# Changing a minibinder against a cupin domain

The target is a bacterial cupin type-2 domain-containing protein.

Target sequence: MPINPETTKRGNLLAGIPENLPEEIFETLIDQPDIRIERILSKNHSSPDSGWYDQPEDEWVMLLQGSARLELDRSDKPIVELVAGDYLLLPAHCRHKVLWTSSEPACVWLAIFFRSASSPE

Starting binder sequence: QPPTLEEANAFYRRAQAEYIRRNPGQIGLLDAAIRRRMRRAGMPLTEQEFRFLRKQNQYYKRRFLREARAAQ

In silico complex, binder last:
Amino acid sequence: MPINPETTKRGNLLAGIPENLPEEIFETLIDQPDIRIERILSKNHSSPDSGWYDQPEDEWVMLLQGSARLELDRSDKPIVELVAGDYLLLPAHCRHKVLWTSSEPACVWLAIFFRSASSPE
Amino acid sequence: QPPTLEEANAFYRRAQAEYIRRNPGQIGLLDAAIRRRMRRAGMPLTEQEFRFLRKQNQYYKRRFLREARAAQ
């Protein structure tokens, strides 16, 4: 659905964080054919043990608040530690999992999903 | 043997695609429909696993919706 050009939207990604966060919240901010932007709220959440994300979109994700630990499914299997201000570019089909997210404070993420021309599905 | 998460993901994707094809105007019922179908198929999921699969399949959900709307 296209954005109405006569409508200006204003917000604060660090506002409106629920005190109780029994599960992650994925909030869509922009949803267009070529780009999707989400705020993600995590508090002591992790991926299932055998759960590797594997998506056809490229993802640029930034941690605005909190700290987190990811694992990438590459030959070196690196652990990626993130603190507020850090970002990570996850190319399409780069398998990854969330090992840990902080609870005090809860994590606030900004995630941007997009596709490069010729990216496979 | 219980199904692996990969097998559950494959089933999830098929169930998601079929529901959206048949019911593109009722997307708010998608999650409940997938949960029900997975339980009937002997694939009950923990809440952590369901949330993972839902997130894992978000790109395909969006694509299936586009395809279903274009076919109308």

All structures here, and all verdicts on whether binding rises, falls or holds, are computed rather than measured.

## 1. What do the binder changes p.Arg51Ser, p.Phe52Met and p.Tyr60Ile do?

They are predicted to weaken binding greatly, so the starting design remains the parent sequence. All lie in helix 3. Ser51 loses arginine's salt bridge to target Glu23, and Ile60 only grazes target Pro56, where tyrosine rested. Met52 keeps phenylalanine's partners, including target Trp52 and Tyr53, but binder Lys55 loses its bridge to target Glu38. Any of these losses could contribute.

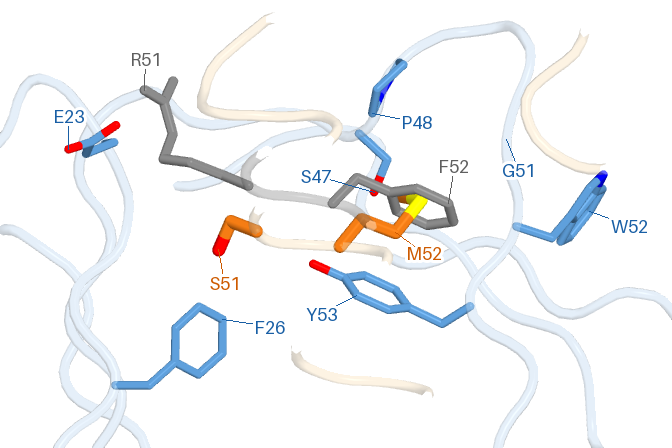
Changes p.Phe52Met and p.Arg51Ser near target Glu23, Trp52 and Tyr53, with old side chains gray, new ones orange and target residues blue. Dashes in these pictures mark polar contacts in a single prediction; the discussion ignores those that don't recur across predictions.

## 2. How does helix 3 respond to p.Gln48Ile, p.Arg51Tyr and p.Lys55Glu?

Predicted affinity decreases sharply, and the parent sequence stays. The mutant cannot be placed reliably, so its contacts are unknown. Removing the positive charges that paired with target Glu23 and Glu38 is a plausible cause.

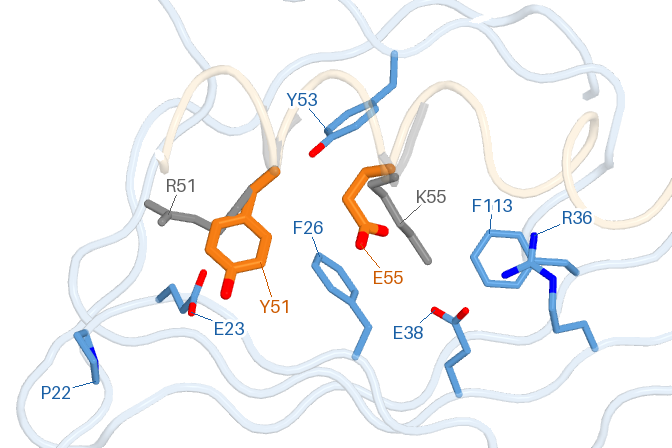
Changes p.Lys55Glu and p.Arg51Tyr, overlaid on the parent's pose near target Glu23 and Glu38.

## 3. What follows from p.Arg51Lys with p.Arg62Asn?

Computed binding goes down, and neither change is kept. Lys51 preserves the salt bridge to target Glu23, so suspicion falls on position 62, further along helix 3. Arginine there bridges target Asp31 and Glu57 and hydrogen-bonds to the backbone of target Gln32. The short, neutral asparagine does none of this.

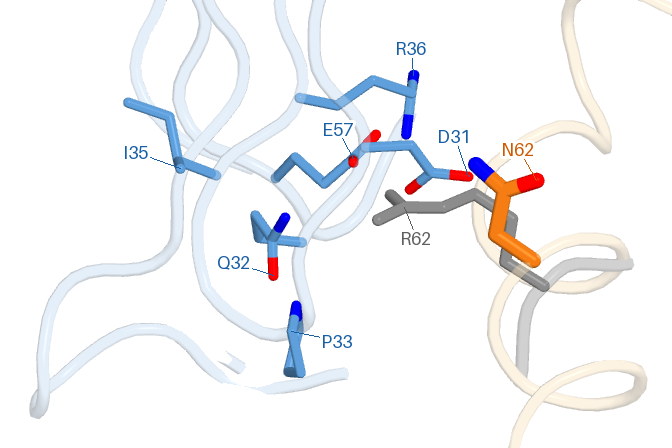
Change p.Arg62Asn beside target Asp31, Gln32, Arg36 and Glu57.

## 4. Does p.Arg63Lys make a difference?

It is predicted to be tolerated, with no clear gain, and is not adopted. Late in helix 3, lysine still lies against target Glu121 but lacks arginine's salt bridge, suggesting that this bridge contributes little.

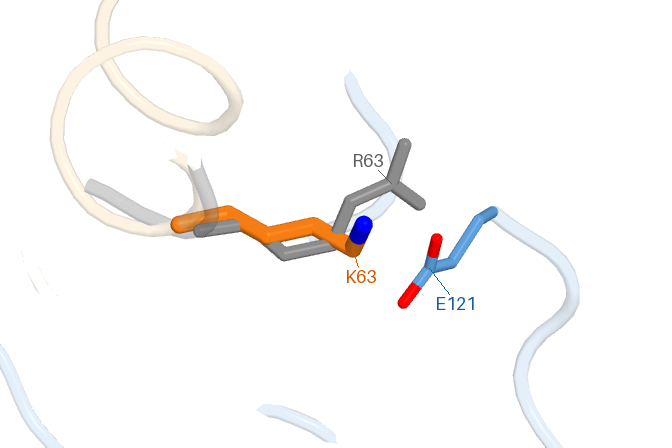
Change p.Arg63Lys beside target Glu121.

## 5. What about p.Lys55Arg?

Predicted affinity increases, and this mutant becomes the parent sequence. Like lysine, arginine in the middle of helix 3 rests against target Phe26 and Tyr53 and bridges target Glu38, close to the target's positive Arg36. Binder Gln56 loses its packing against target Asp54. These contacts do not explain the gain, though arginine's flat, spread-out charge may suit a site both aromatic and acidic.

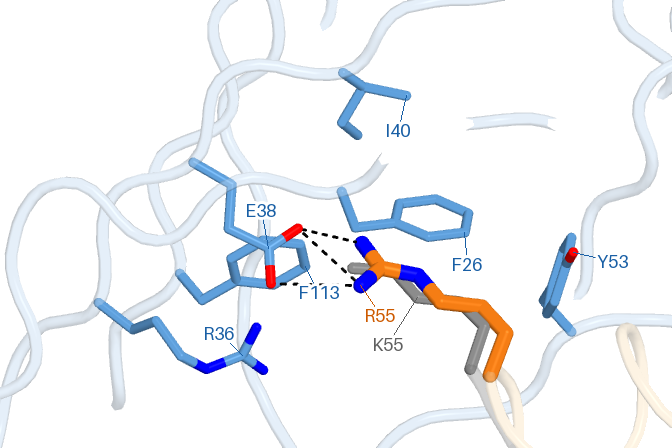
Change p.Lys55Arg among target Phe26, Arg36, Glu38 and Tyr53.

## 6. Where do p.Leu5Arg and p.Tyr59Trp lead?

The pair is strongly disfavored by the calculation and is dropped. In helix 1, Arg5 gives up leucine's nonpolar contact with target Pro48 and merely brushes target Asp49 and Ser50. In helix 3, Trp59 still meets target Pro56 and Glu57 but loses tyrosine's hydrogen bonds to target Arg115 and Glu121. Either change could be responsible.

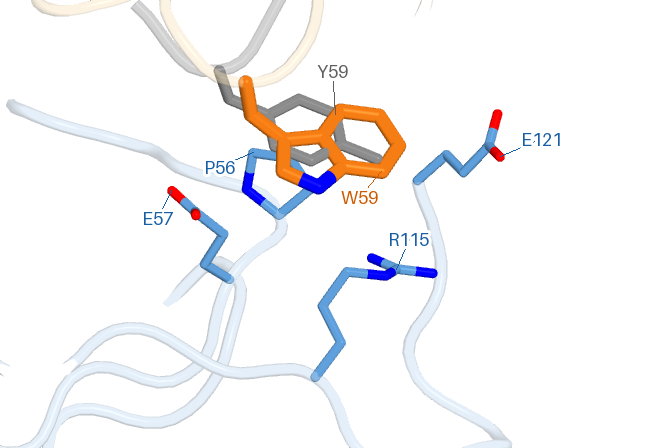
Change p.Tyr59Trp beside target Pro56, Glu57, Arg115 and Glu121.

## 7. How do p.Ile27Val, p.Gln56Asn and p.Gln58Met fare?

Together they are predicted to strengthen binding, and all enter the parent sequence. Position 27, in helix 2, has no lasting target contact either way. In helix 3, the shorter Asn56 still touches target Tyr53 and hydrogen-bonds to the backbone of target Asp54. Met58 trades a hydrogen bond to target Glu38 for a glancing contact with target Arg36. Nothing here clearly accounts for the gain.

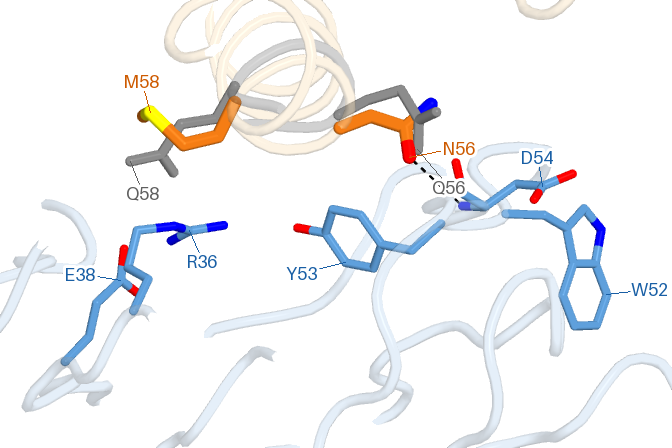
Changes p.Gln56Asn and p.Gln58Met near target Arg36, Glu38, Tyr53 and Asp54.

## 8. What happens with p.Arg55Phe?

Computed binding goes down steeply, so Arg55 stays. The ring keeps target Phe26 and Tyr53 as neighbors and adds target Ile40 and Phe113, but cannot form the salt bridge to target Glu38. Extra hydrophobic contact apparently does not repay the lost charge pairing.

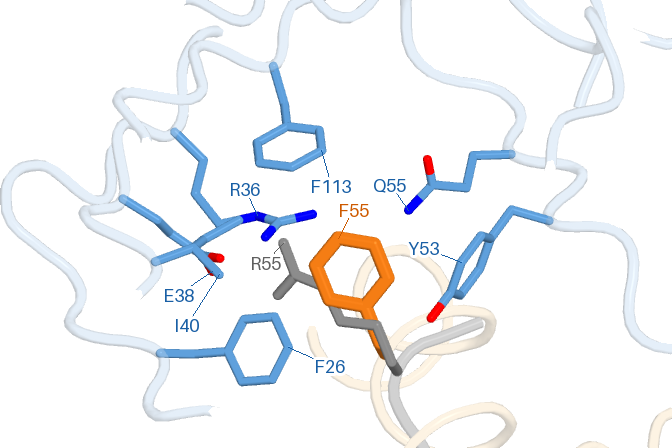
Change p.Arg55Phe among target Phe26, Glu38, Ile40, Tyr53 and Phe113.

## 9. Do p.Leu29Lys and p.Arg40Glu shift binding?

Predicted affinity is about the same, and the parent sequence stands. Both changes alter charge in helix 2, but neither position steadily engages the target before or after, which probably explains the indifference.

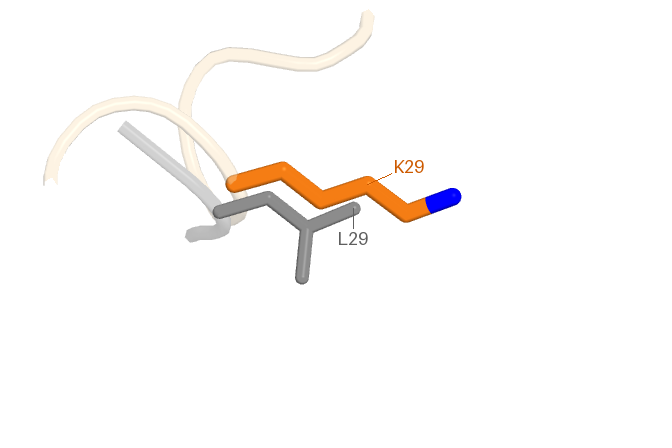
Change p.Leu29Lys, with no target residue near enough to draw.

## 10. What comes of p.Leu45Val and p.Gln48His?

The calculation favors this mutant, which becomes the parent sequence. Loop position 45 has no persistent target contact with either residue. Early in helix 3, His48 keeps glutamine's packing against target Pro48 and its hydrogen bond to the backbone of target Ser46, while losing that to target Ser47. The contacts leave the gain unexplained, and neither change can be credited alone.

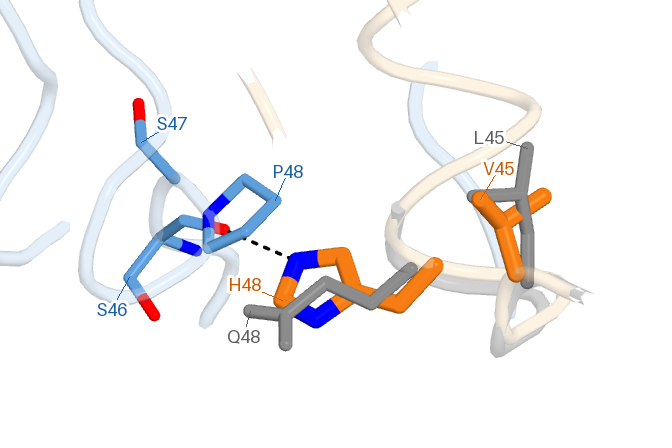
Changes p.Gln48His and p.Leu45Val with target Ser46, Ser47 and Pro48.

## 11. What is the effect of p.Gly28Glu with p.Arg54Lys?

Computed binding holds roughly level, and neither change is carried forward. Position 28 in helix 2 and position 54 in helix 3 lack stable target contacts in both parent and mutant, so there is presumably little to disturb.

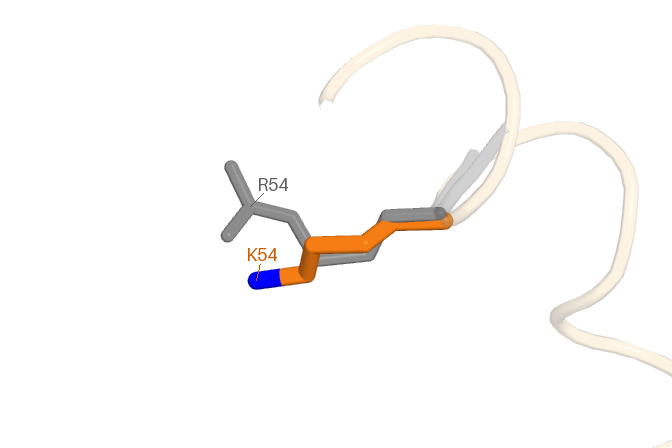
Change p.Arg54Lys, with no target residue within drawing range.

## 12. How do p.Glu6Asn and p.Tyr59Arg turn out?

They are predicted to be severely damaging and are discarded. No dependable binding geometry emerges. In the parent sequence, Glu6 in helix 1 bridges target Arg95, while Tyr59 lies against target Pro56 and Arg115 and hydrogen-bonds to target Glu121. Replacing that ring with a positive charge near target Arg115 may be costly.

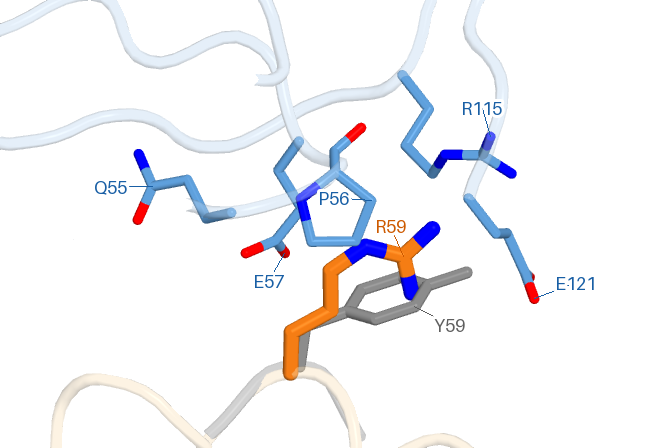
Change p.Tyr59Arg, overlaid on the parent's pose near target Pro56, Arg115 and Glu121.

## 13. What if helix 3 carries p.Arg62Glu and p.Arg63Ser?

A large decrease in predicted affinity follows, so both arginines remain. Glu62 loses the bridges to target Asp31 and Glu57 and sets a negative charge beside that aspartate, probably repelling it. Ser63 loses the bridge to target Glu121, and binder Tyr59 also lets go of target Glu121 and Arg115, while gaining target Phe113.

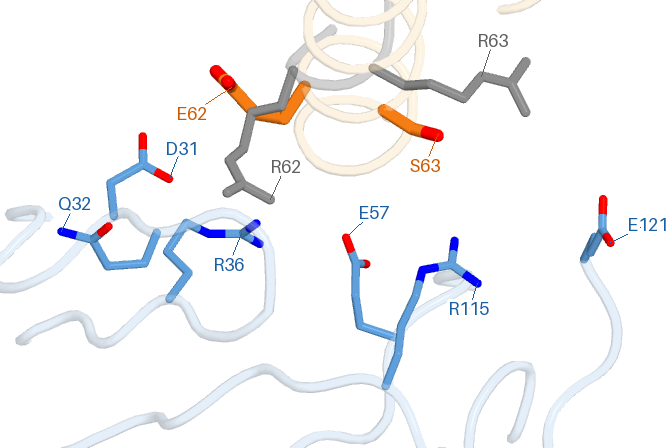
Changes p.Arg62Glu and p.Arg63Ser near target Asp31, Glu57 and Glu121.

## 14. What does p.Glu6Gln do alone?

The calculation finds it about neutral, and Glu6 is retained. Glutamine exchanges the salt bridge with target Arg95 for a hydrogen bond to the backbone of target Ser50. The bridge thus seems replaceable, which points toward position 59 as the larger problem in mutant 12.

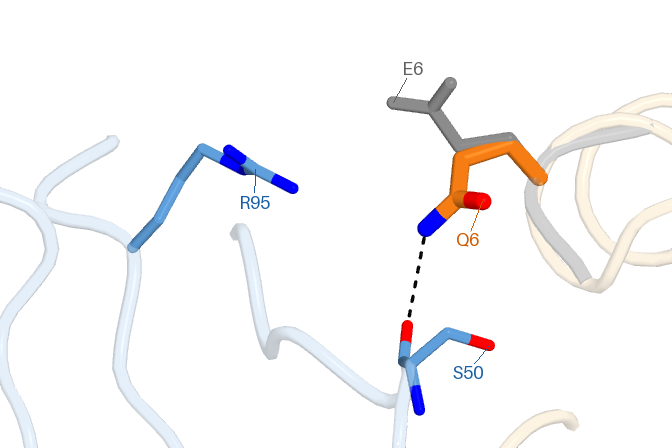
Change p.Glu6Gln beside target Ser50 and Arg95.

## 15. Which way do p.Arg55Asn and p.Tyr59Met move binding?

Computed binding goes far down, leaving the parent sequence in place. The mutant's position on the target is too uncertain to read contacts from. Chemically, asparagine lacks the charge that paired with target Glu38, and methionine lacks tyrosine's ring and hydrogen-bonding hydroxyl, so both may contribute.

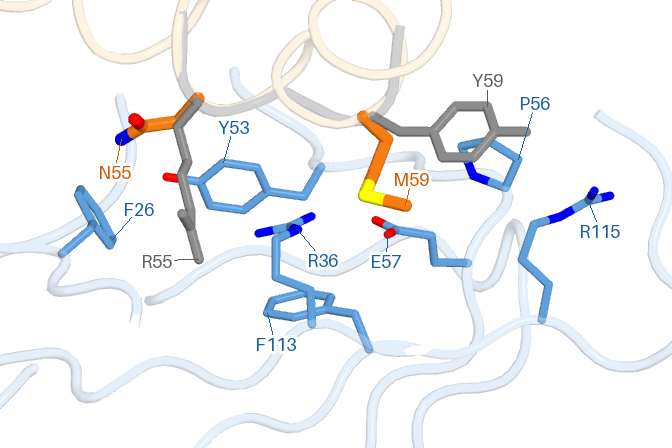
Changes p.Arg55Asn and p.Tyr59Met, overlaid on the parent's pose near target Phe26, Tyr53 and Pro56.

## 16. What results from p.Met38Phe, p.His48Gln and p.Asn56Gln?

This combination is predicted to weaken binding and is set aside. Position 38, in helix 2, makes no sustained target contact with either side chain. The restored glutamines keep the hydrogen bonds to the target backbone at Ser46 and Asp54. Binder Arg54 gains a bridge to target Glu23, while binder Tyr59 loses contact with target Arg115. His48 or Asn56 may be preferable to glutamine, but neither is tested alone.

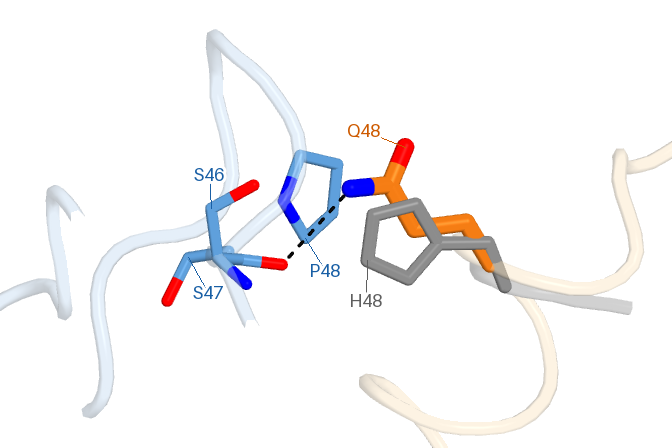
Change p.His48Gln beside target Ser46, Ser47 and Pro48.

## 17. How does p.Arg51Tyr combine with p.Arg62Glu?

The mutant is heavily disfavored by the calculation and is not kept. Tyr51 still touches target Glu23 but has no charge to bridge it. Glu62 again forfeits arginine's bridges and sits near the like charge of target Asp31. Both helix 3 positions appear to prefer a positive side chain.

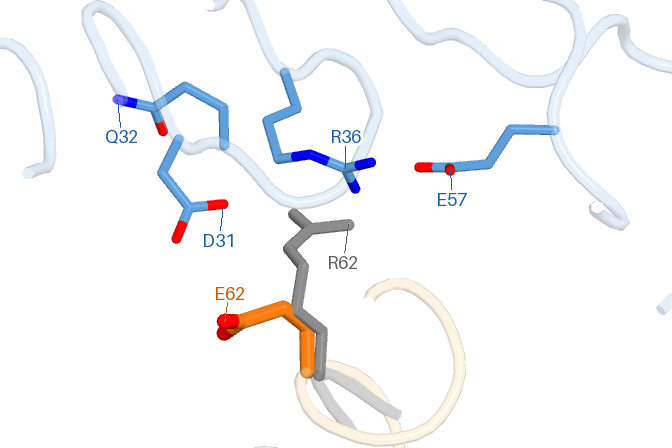
Change p.Arg62Glu among target Asp31, Gln32, Arg36 and Glu57.

## What does this target want from a binder?

The best design overall is mutant 10: QPPTLEEANAFYRRAQAEYIRRNPGQVGLLDAAIRRRMRRAGMPVTEHEFRFLRRNNMYYKRRFLREARAAQ

It carries p.Ile27Val, p.Leu45Val, p.Gln48His, p.Lys55Arg, p.Gln56Asn and p.Gln58Met. Its predicted affinity is far above that of the start, and its interface is modelled with confidence.

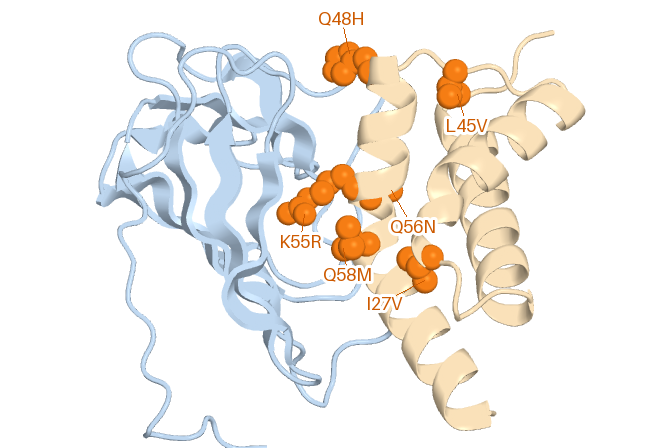
The final complex, with the target pale blue, the binder pale orange and side chains that differ from the start as orange spheres.

The predictions favor an interface carried by helix 3, with long positive side chains meeting the target's acids: Arg51 for target Glu23, Arg55 for target Glu38, and Arg62 for target Asp31 and Glu57. Arginine over lysine at 55 is the only gain traced to a single change.

Between these charges, the favored design holds aromatic rings, with Phe52 against target Trp52 and Tyr53, and Tyr59 and Tyr60 against target Pro56. Tyr59 also hydrogen-bonds to target Glu121. The binder's polar His48 and Asn56 bond to the target backbone, and its nonpolar Leu5 covers target Pro48. These preferences are less certain because they come from combined changes.

The calculation tolerates the changes tried at binder positions 28, 29, 40 and 54, as well as Gln6 and Lys63. It favors avoiding neutral or acidic residues at 51, 55 and 62, replacements for Tyr59, and hydrophobic contact bought at the price of the salt bridge to target Glu38.